# Reading an interface of acids, arginine and grease

The target was ribonuclease VapC from Actinomycetota, and the stretch used here may be only one domain of it. VapC proteins are best known as the toxin half of bacterial toxin-antitoxin pairs.

Target sequence: MIVIDTSAMVEFLVGDDERAERVRGAAESEGSLATPHGIDLECASSLRGLVRGGKLAQGKADYALEVLQQLAITRYEHTWYLARIWELRANMWPYDAAYVALAEALAVPLLTVDCKFERTPGAHCEIVTVKAASPQPGK

The site posed a mixed chemical problem. One end carried a cluster of acids, Asp16, Asp17, Glu18 and Glu21, with the basic Arg24 close by. The middle was greasier, with Phe12, Ala27 and Leu33. The far end combined Tyr63 and Val67 with the charged Lys60 and Glu66. A binder had to satisfy charge, polarity and bare hydrophobic surface within one small footprint.

The starting binder was a 63-residue miniprotein.

Starting binder sequence: MSRAERNRERVKRKIEELRRRGKLSPLIERWLDSLLEEGPSMSEEQFDRELQRLGAMIFFGVR

In silico complex, binder last:
């Protein structure tokens, strides 16, 4: 089981590069996905931004939201780890802290593509950051 | 066999496989129909990633 954040979920759903492939592979290797309920609104917001920015076709965004609704994800309400979210407020936004606090409470890793989590002090969970791969020059 | 022909044949085989397994839902079928149309113009690497995406969606219970 692994907690997945919005950045990794968007890559999972609509990413078309090597990083997205690695995000999906990392998710599969953990067997099951957990997340706060807030991921649904954050994904909708992110997909909306990609469409408005000309980076994603509307039909692909529509499809991604249908997939998100069907994914076998365990969604958790916020209230039972809300105190921990508040403890983290000095170092991360509550929206980000929700993913860390849930991962800590479940004693599982956090899957993300955003480097901010590994740079932010105070997290007590393993952070799996999937980074963009650069081709090796000269080969 | 051309890349376009290989990609088209792989989608057809995947449709048959998923139908046999009871995994060919309307949502998955729409994905595969899109892949039949776009797959011939994709590189093999991009096409392989699309199939990997499908596999991940099915792994996590998309039906």
């Amino acid at each position: 089981m692994i907690v997945i954040d919005t950045s990794a979920m968007v890559e999972f759903l609509v990413g078309d590069d090597e990083r997205a492939e690695r995000v999906r592979g990392a998710a599969e290797s953990e067997g099951s996905l957990a997340t706060p309920h807030g991921i649904d609104l954050e994904c909708a917001s992110s997909l909306r931004g990609l469409v408005r920015g000309g980076k994603l076709a509307q039909g692909k965004a529509d499809y991604a939201l249908e997939v998100l609704q069907q994914l076998a994800i365990t969604r958790y309400e916020h209230t039972w780890y809300l105190a921990r979210i508040w403890e983290l407020r000095a170092n991360m936004w509550p929206y980000d802290a929700a993913y860390v606090a849930l991962a800590e409470a479940l004693a599982v890793p956090l899957l993300t593509v955003d480097c901010k989590f590994e740079r932010t002090p105070g997290a007590h969970c393993e952070i799996v950051t999937v980074k963009a791969a650069s081709p090796q020059p000269g080969k | 066999m051309s890349r376009a022909e290989r990609n088209r044949e792989r989608v057809k085989r995947k449709i048959e496989e998923l139908r046999r397994r009871g995994k060919l839902s309307p949502l998955i079928e729409r994905w595969l129909d899109s892949l039949l149309e776009e797959g011939p113009s994709m590189s093999e690497e991009q096409f392989d990633r699309e199939l990997q995406r499908l596999g991940a969606m099915i792994f996590f219970g998309v039906r």

Its second helix faced the target's Tyr63 end through binder residues Leu27, Arg30, Trp31 and Glu38. Its third helix covered the rest: Arg49, Gln52 and Arg53 lay near the acids and Arg24, while Ala56, Phe59 and Phe60 met the greasy middle.

Every structure and every verdict on binding given here came out of a model, not an experiment, and whether any of these proteins truly binds is unknown. Each design was built on the reference, meaning the best design so far. A design that came out ahead became the new reference with all its mutations; otherwise its mutations were dropped.

## Design 1: positions 31, 49 and 52

This design placed phenylalanine in place of Trp31, phenylalanine in place of Arg49 and asparagine in place of Gln52. It was predicted to boost binding, and so became the reference.

Phe31 still packed against the target's Tyr63. Arg49 had paired its charge with Glu21; Phe49 gave that up but lay against Asp16, Asp17, Glu18 and Glu21. Asn52 kept a hydrogen bond to Arg24, though Gln52's bond to the backbone of Glu21 was gone. The wider coverage by Phe49 may have outweighed the lost charge pair, but the three mutations came together and cannot be credited separately.

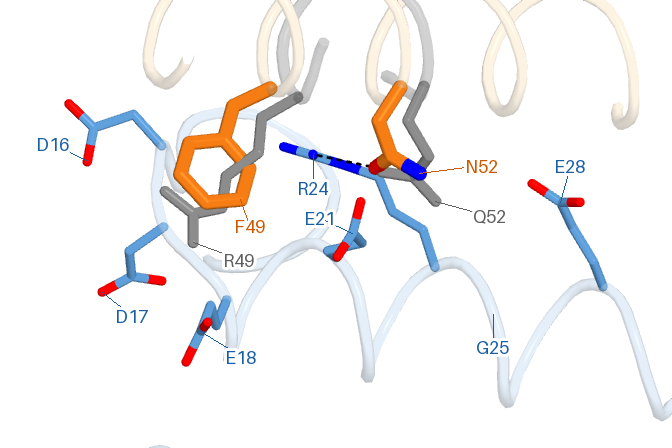
Phenylalanine in place of Arg49 and asparagine in place of Gln52, with old side chains in gray, new ones in orange and target residues including Asp16, Asp17, Glu21 and Arg24 in blue. Dashes in these pictures mark polar contacts in a single prediction; the text follows the consensus of the predictions, so the two can differ.

## Design 2: positions 27, 56 and 59

Here valine stood in place of Leu27, arginine in place of Ala56 and methionine in place of Phe59. The design scored far below the reference.

In the reference, Leu27 packed among Tyr63, Glu66, Val67 and Gln70, Ala56 sat against Phe12 and Arg24, and Phe59 covered Glu28 and Gly31. The model could not place the new binder reliably, so there were no new contacts to compare. Arg56 would have brought a second positive charge towards the target's Arg24, which may have contributed.

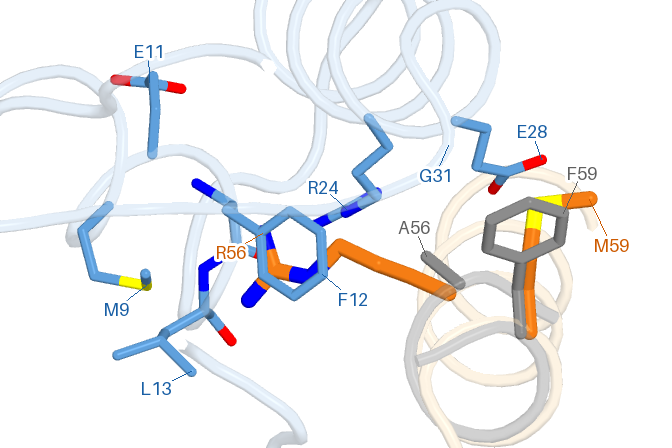
Arginine in place of Ala56 and methionine in place of Phe59, laid onto the earlier design's pose, near target residues Phe12, Arg24, Glu28 and Gly31.

## Design 3: positions 38, 49 and 53

The mutations were asparagine in place of Glu38, histidine in place of Phe49 and glutamine in place of Arg53. In the prediction, this design came out far behind.

Glu38 had formed a salt bridge with the target's Lys60; Asn38, which has no charge, made no steady contact. His49 gained a hydrogen bond to Glu21 but lost Glu18. Gln53 kept only one of Arg53's side-chain hydrogen bonds to the target backbone, the one at Leu13, and no longer packed on Val14. The binder's Gln46 also lost its bond to the backbone of Asp16. The likeliest reading is that one new hydrogen bond did not repay these combined losses.

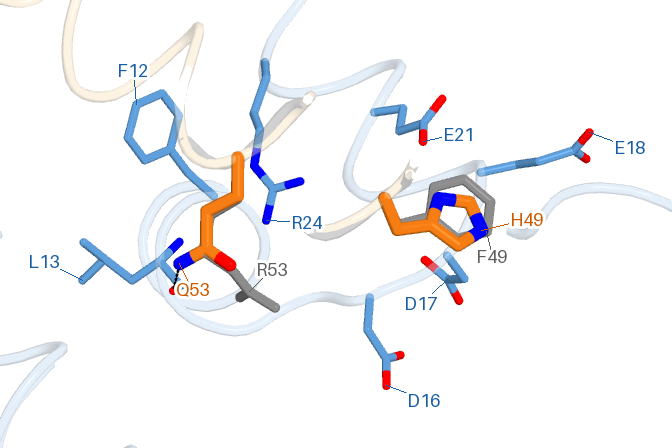
Histidine in place of Phe49 and glutamine in place of Arg53, near target residues Leu13, Asp16, Asp17, Glu21 and Arg24.

## Design 4: positions 27, 52 and 60

This design carried isoleucine in place of Leu27, histidine in place of Asn52 and tyrosine in place of Phe60. It was expected to be a much weaker binder than the reference.

Phe60 had been the most deeply engaged residue of the third helix, touching Phe12, Ala27, Glu28, Ser32 and Leu33, while its backbone paired with that of Ala72. No trustworthy placement emerged for the new design. Tyrosine adds a polar hydroxyl to phenylalanine's ring, and that may have suited the greasy part of this surface poorly.

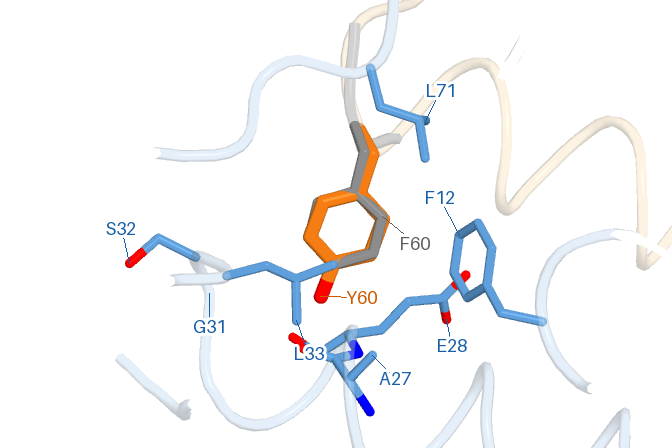
Tyrosine in place of Phe60, near target residues Phe12, Ala27, Glu28, Ser32 and Leu33.

## Design 5: positions 52, 59 and 62

Tyrosine went in place of Asn52, histidine in place of Phe59 and leucine in place of Val62. The model predicted that together they would strongly diminish binding.

Asn52 had packed on Glu21 and hydrogen-bonded to Arg24. Phe59 had rested on Glu28 and Gly31, and Val62, in the loop at the binder's end, on Gln70 and Leu71. How the changed residues would sit remained unresolved. Tyrosine is far larger than asparagine, so crowding near Arg24 is one possible cause.

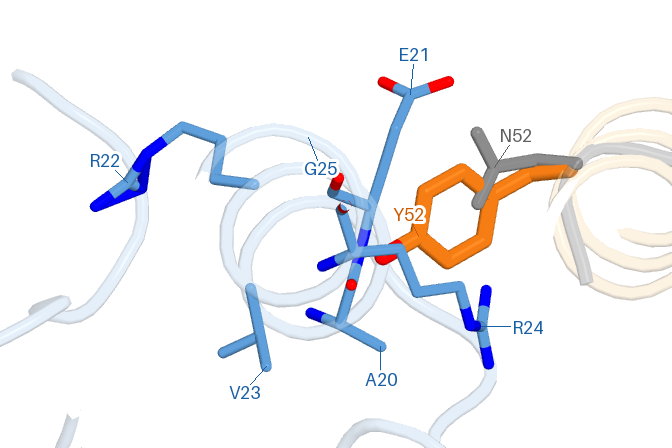
Tyrosine in place of Asn52, laid onto the earlier design's pose, near target residues Glu21, Arg24 and Gly25.

## Design 6: positions 49, 53 and 63

Lysine in place of Phe49, valine in place of Arg53 and glutamine in place of Arg63 made up this design. It scored far below the reference.

Lys49 might look well matched to the acids, yet it only grazed Asp16, Asp17 and Glu21. Val53 still packed on Arg24 but lost the hydrogen bonds to the target backbone, as its side chain has no polar group to make them. Arg63 had made only slight contact with Gln70, and Gln63 made none that held. Glu38's salt bridge with Lys60 and Gln46's bond to Asp16 vanished too.

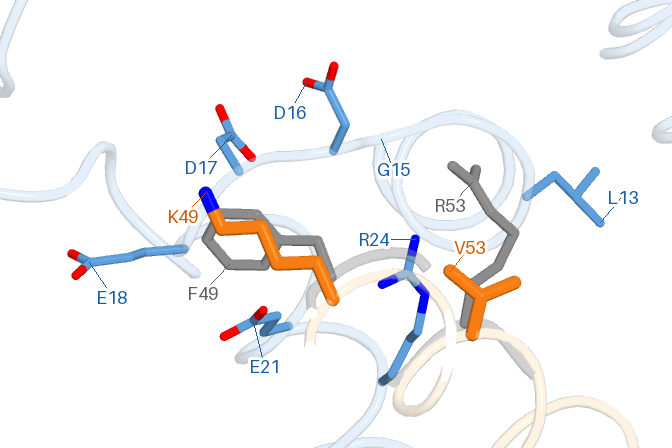
Lysine in place of Phe49 and valine in place of Arg53, near target residues Leu13, Asp16, Asp17, Glu21 and Arg24.

## Design 7: positions 31 and 60

This pair was isoleucine in place of Phe31 and leucine in place of Phe60. The result was a design predicted to bind far less well than the reference.

Phe31 had packed on the target's Tyr63, and Phe60 had filled the area around Phe12 and Leu33. With the pose uncertain, the new contacts could not be read. Both replacements were hydrophobic, so grease alone was apparently not enough; the loss of two aromatic rings may have mattered.

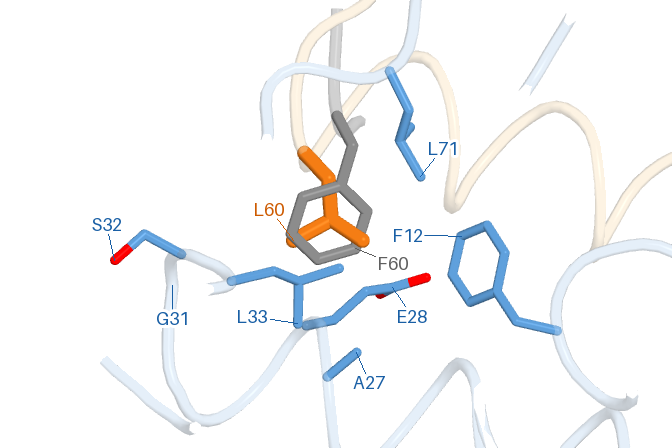
Leucine in place of Phe60, near target residues Phe12, Ala27, Glu28, Ser32 and Leu33.

## Design 8: positions 31, 56 and 63

Lysine replaced Phe31, tyrosine came in place of Ala56 and histidine in place of Arg63. This design fell far behind the reference in the prediction.

Ala56 is a small residue that fitted against Phe12 and Arg24 on the target. Tyrosine is much bulkier, and may have crowded that spot. Lys31 also put a charge where a ring had met Tyr63. The model gave no dependable arrangement from which to tell these effects apart.

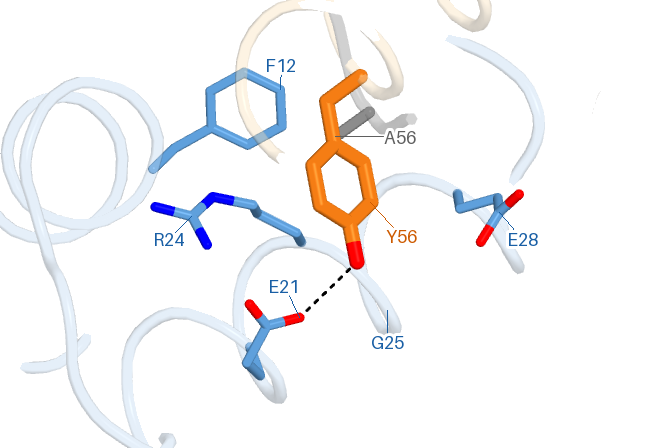
Tyrosine in place of Ala56, near target residues Phe12, Glu21, Arg24 and Glu28.

## Design 9: positions 56 and 59

The two mutations were leucine in place of Ala56 and tryptophan in place of Phe59. Predicted binding dropped a long way.

Both new side chains were hydrophobic, like those they replaced, but both were larger. Ala56 had faced Phe12 and Arg24, and Phe59 had faced Glu28 and Gly31. The added bulk may have been hard to accommodate, though the model settled on no placement that could show it.

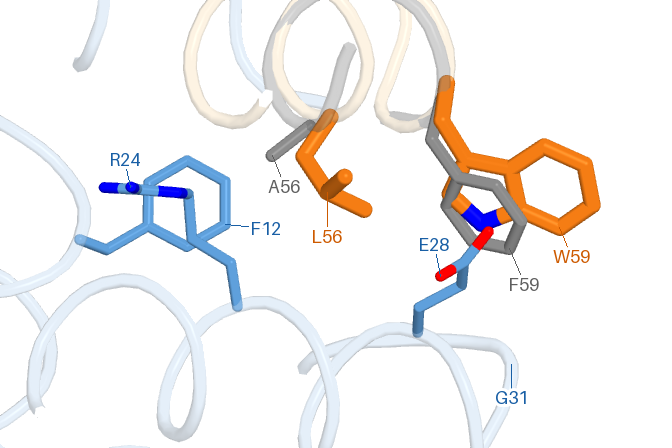
Leucine in place of Ala56 and tryptophan in place of Phe59, near target residues Phe12, Arg24, Glu28 and Gly31.

## Design 10: positions 30, 53 and 59

Glutamine took the place of Arg30, histidine the place of Arg53 and isoleucine the place of Phe59. The design was expected to be a far weaker binder.

Arg30 had packed on the target's Tyr63 and formed a salt bridge with Glu66. Glutamine is polar but uncharged, so that salt bridge could not survive, which offers a partial explanation. What His53 and Ile59 did is unknown, because the computed pose was unreliable.

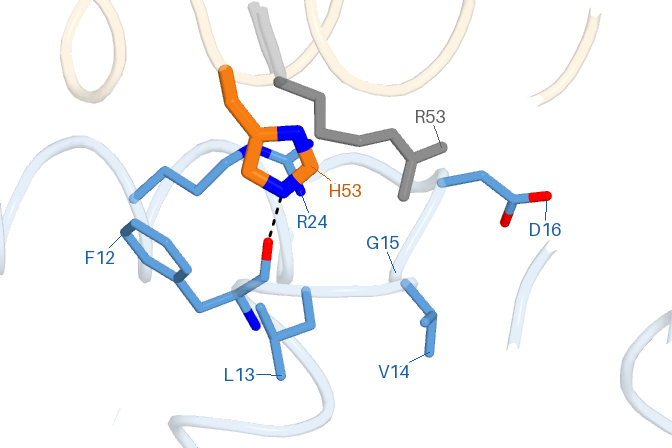
Histidine in place of Arg53, near target residues Leu13, Val14, Gly15, Asp16 and Arg24.

## Design 11: positions 31, 52 and 62

This design combined lysine in place of Phe31, alanine in place of Asn52 and leucine in place of Val62. It, too, landed far below the reference in predicted binding.

Ala52 is smaller than asparagine, so crowding cannot be the complaint at that position. It does lack the polar side chain that had bonded to Arg24, and this may have cost something. Lys31 and Leu62 changed at the same time, and no clear pose was available to divide the blame.

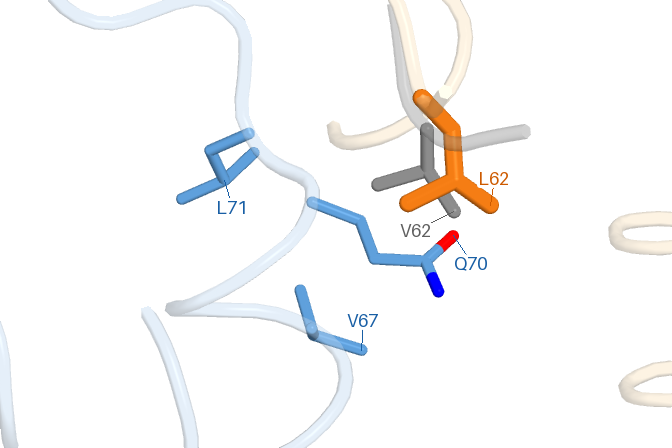
Leucine in place of Val62, near target residues Val67, Gln70 and Leu71.

## Design 12: positions 30, 52 and 60

Glutamate stood in place of Arg30, phenylalanine in place of Asn52 and leucine in place of Phe60. By the model's reckoning, the design scored far below the reference.

The change at position 30 reversed a charge. Arg30 had been paired with the target's Glu66, and Glu30 would instead have set two negative charges near each other, a probable source of repulsion. Since the binder's placement was left in doubt, the shares of Phe52 and Leu60 stayed hidden.

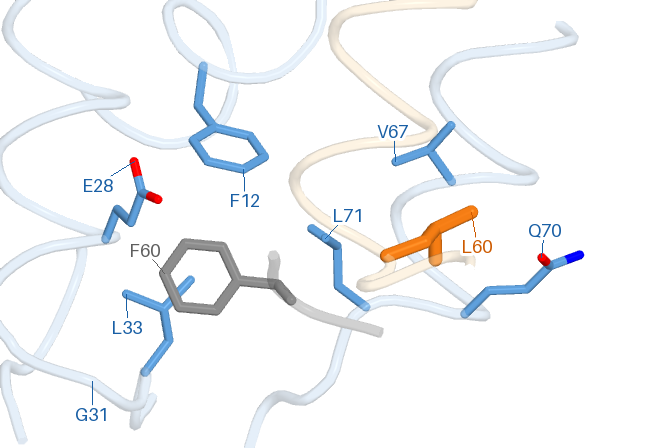
Leucine in place of Phe60, near target residues Phe12, Glu28, Leu33 and Leu71.

## Design 13: positions 30 and 60

Phenylalanine in place of Arg30 came with tyrosine in place of Phe60. Together they were predicted to diminish binding severely.

Phe30 could in principle have packed on Tyr63, as Arg30 did, but it had no charge to offer Glu66. That loss may be part of the story. Tyr60 was the other candidate, and without a convincing pose the two could not be separated.

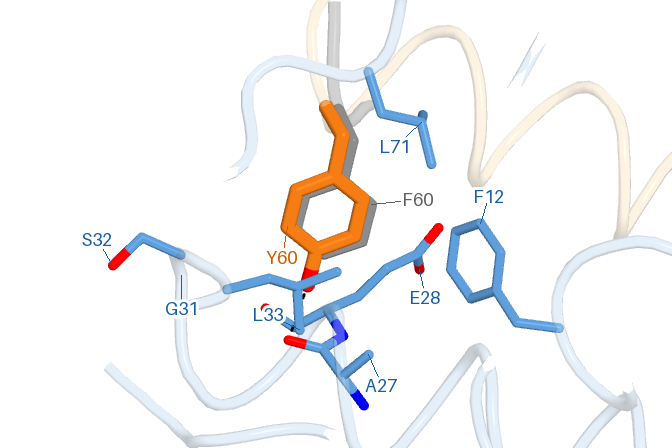
Tyrosine in place of Phe60, near target residues Phe12, Ala27, Glu28, Ser32 and Leu33.

## Design 14: positions 52, 53 and 59

Three third-helix residues changed: lysine in place of Asn52, leucine in place of Arg53 and isoleucine in place of Phe59. The prediction put this design far behind the reference.

Asn52 had been a neutral partner for the target's Arg24. Lysine carries the same positive charge as arginine, so repulsion there is plausible. Leu53 also lacked the polar group behind Arg53's bonds to the target backbone. The model showed no settled interface to confirm either idea.

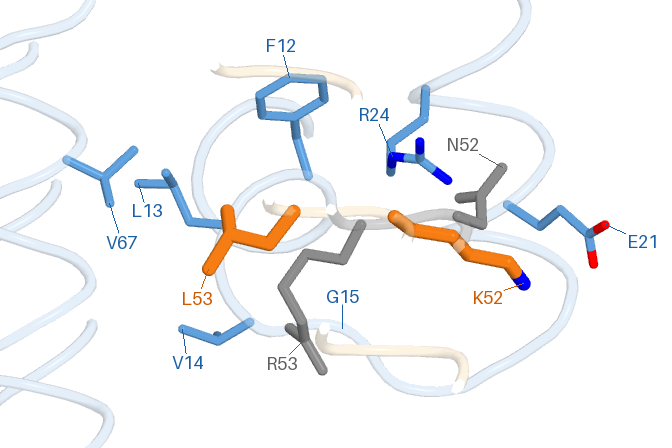
Leucine in place of Arg53 and lysine in place of Asn52, near target residues Leu13, Val14, Gly15, Glu21 and Arg24.

## Design 15: positions 27 and 30

In the second helix, lysine went in place of Leu27 and phenylalanine in place of Arg30. The design was expected to bind much more weakly.

The reference had a greasy residue at 27, against Tyr63, Glu66, Val67 and Gln70, and a charged one at 30, paired with Glu66. This design swapped those characters. A charge beside Val67 may have been unfavorable, but no firm contacts were available to test that.

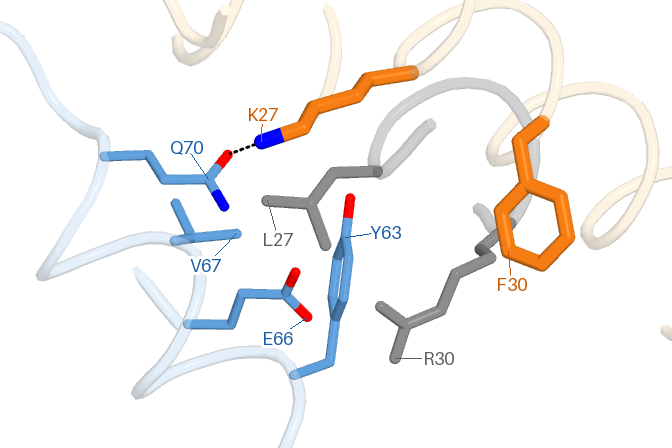
Lysine in place of Leu27 and phenylalanine in place of Arg30, near target residues Tyr63, Glu66, Val67 and Gln70.

## Design 16: positions 47 and 50

This design had leucine in place of Phe47 and lysine in place of Glu50. It came out ahead in the prediction and became the new reference, keeping the mutations of design 1.

Neither Phe47 nor Leu47 made a steady contact with the target. Glu50 had made none either, but Lys50 formed a salt bridge with Asp16, and the binder's Arg53 gained one with the same residue. Replacing a negative charge with a positive one beside the acidic cluster probably helped. Any indirect effect of Leu47 could not be ruled out.

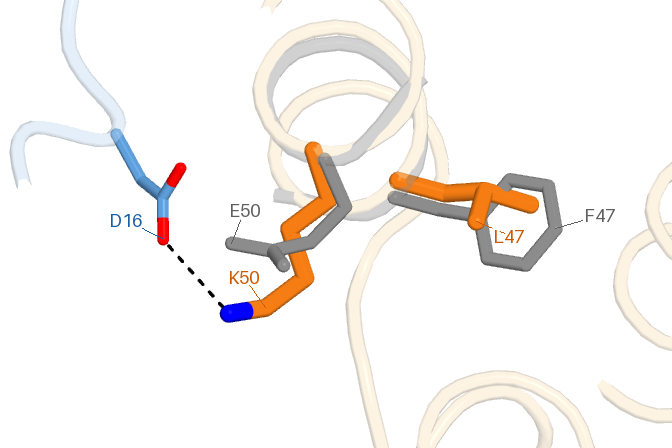
Lysine in place of Glu50 and leucine in place of Phe47, near target residue Asp16.

## Design 17: positions 30 and 60

Glutamine was placed in place of Arg30 and tyrosine in place of Phe60. The design scored far below the new reference.

Gln30 kept some polarity but not the charge that had paired with Glu66. Tyr60 kept the ring but added a hydroxyl near Phe12 and Leu33. Either might have hurt, and the uncertain pose favored neither explanation. Tyr60 had also appeared in designs 4 and 13, always with company, so its own effect was still not isolated.

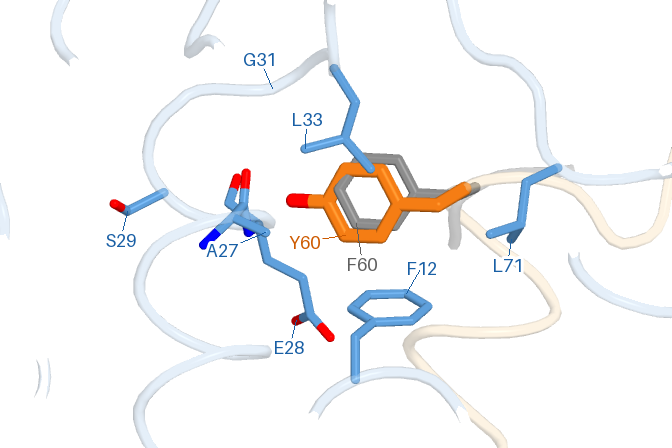
Tyrosine in place of Phe60, laid onto the earlier design's pose, near target residues Phe12, Ala27, Glu28 and Leu33.

## Design 18: positions 31, 49 and 54

Tyrosine in place of Phe31, arginine in place of Phe49 and valine in place of Leu54 formed this design. Its predicted binding was far weaker than the reference's.

This time the contacts could be read. Tyr31 still packed on the target's Tyr63, and position 54 touched nothing before or after. Arg49 reached only Asp17 and Glu21, where Phe49 had also covered Asp16 and Glu18. Asn52 lost its contacts with Glu21 and Arg24, and Arg30 no longer packed on Tyr63. The narrower footprint probably contributed, although it hardly accounts for so large a drop.

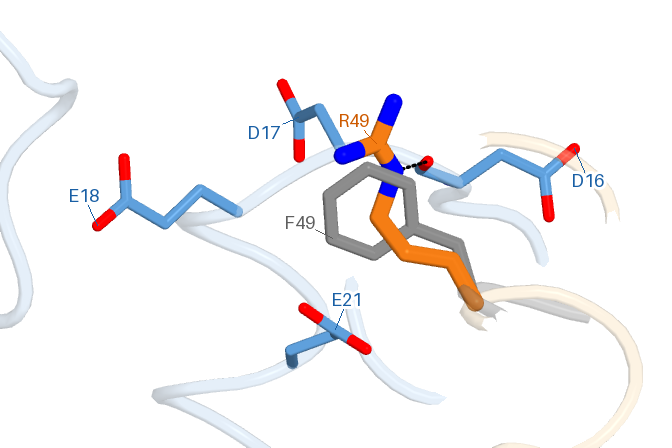
Arginine in place of Phe49, near target residues Asp16, Asp17, Glu18 and Glu21.

## Design 19: positions 53, 59 and 60

The mutations were tryptophan in place of Arg53, lysine in place of Phe59 and alanine in place of Phe60. The model expected a much weaker binder.

Arg53 had bonded to the backbone of Leu13 and paired with Asp16, and Phe60 had covered the greasy middle. Alanine is far smaller than phenylalanine, so much of that coverage was probably lost. Lys59 offered a positive charge near Glu28, but that evidently did not rescue the design, whose pose remained unclear.

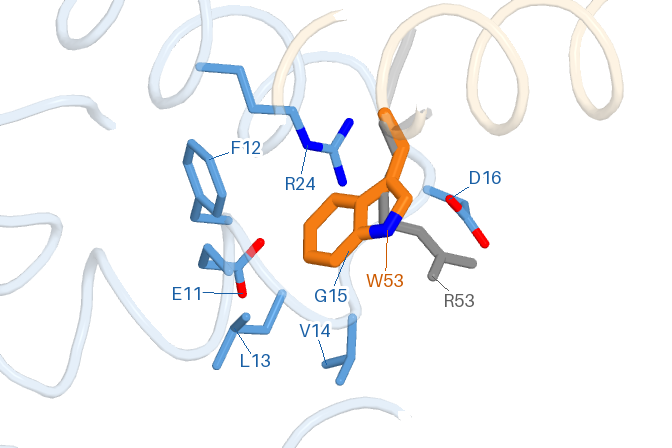
Tryptophan in place of Arg53, laid onto the earlier design's pose, near target residues Phe12, Leu13, Val14, Asp16 and Arg24.

## The best design

Design 16 finished as the overall best, predicted to bind far better than the starting binder. It differed from the start by Phe31, Leu47, Phe49, Lys50 and Asn52.

Final binder sequence: MSRAERNRERVKRKIEELRRRGKLSPLIERFLDSLLEEGPSMSEEQLDFKLNRLGAMIFFGVR

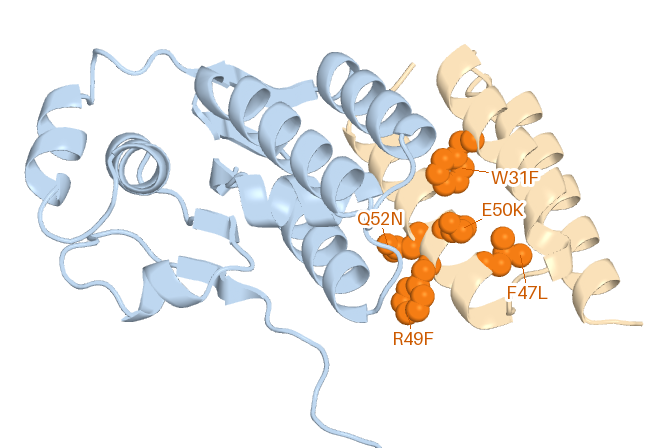
The whole final complex, with the target in pale blue, the binder in pale orange and the side chains that differ from the start as orange spheres.

## What this target wants from a binder

Mutations always came in groups, so these lessons are what the predictions favor, not proven effects of single residues.

The greasy middle favored phenylalanine at binder positions 59 and 60. Every design that replaced either one fell far behind, whether the newcomer was aliphatic, polar, charged or another aromatic. Position 56 favored small alanine against Phe12 and Arg24; arginine, tyrosine and leucine all appeared in losing designs.

Near the acids, charge helped selectively. Lys50 paired with Asp16 in a winning design, and Arg53 was never replaced without a large predicted loss. At position 49, however, the broad contact of phenylalanine was favored over arginine, lysine and histidine. Position 52 favored asparagine, small and polar, beside Arg24.

At the Tyr63 end, the predictions favored leucine at 27, arginine at 30 to pair with Glu66, and phenylalanine at 31. Glu38 paired with Lys60, and the one design that removed it did poorly. Val62 and Arg63 also looked better left alone, though the evidence there was thinner.

The things to avoid, then, are bulk at position 56, lost charge at 30 or 53, and any break in the aromatic pair at 59 and 60. Above all, an acidic patch should not be read as a call for positive charge at every position facing it.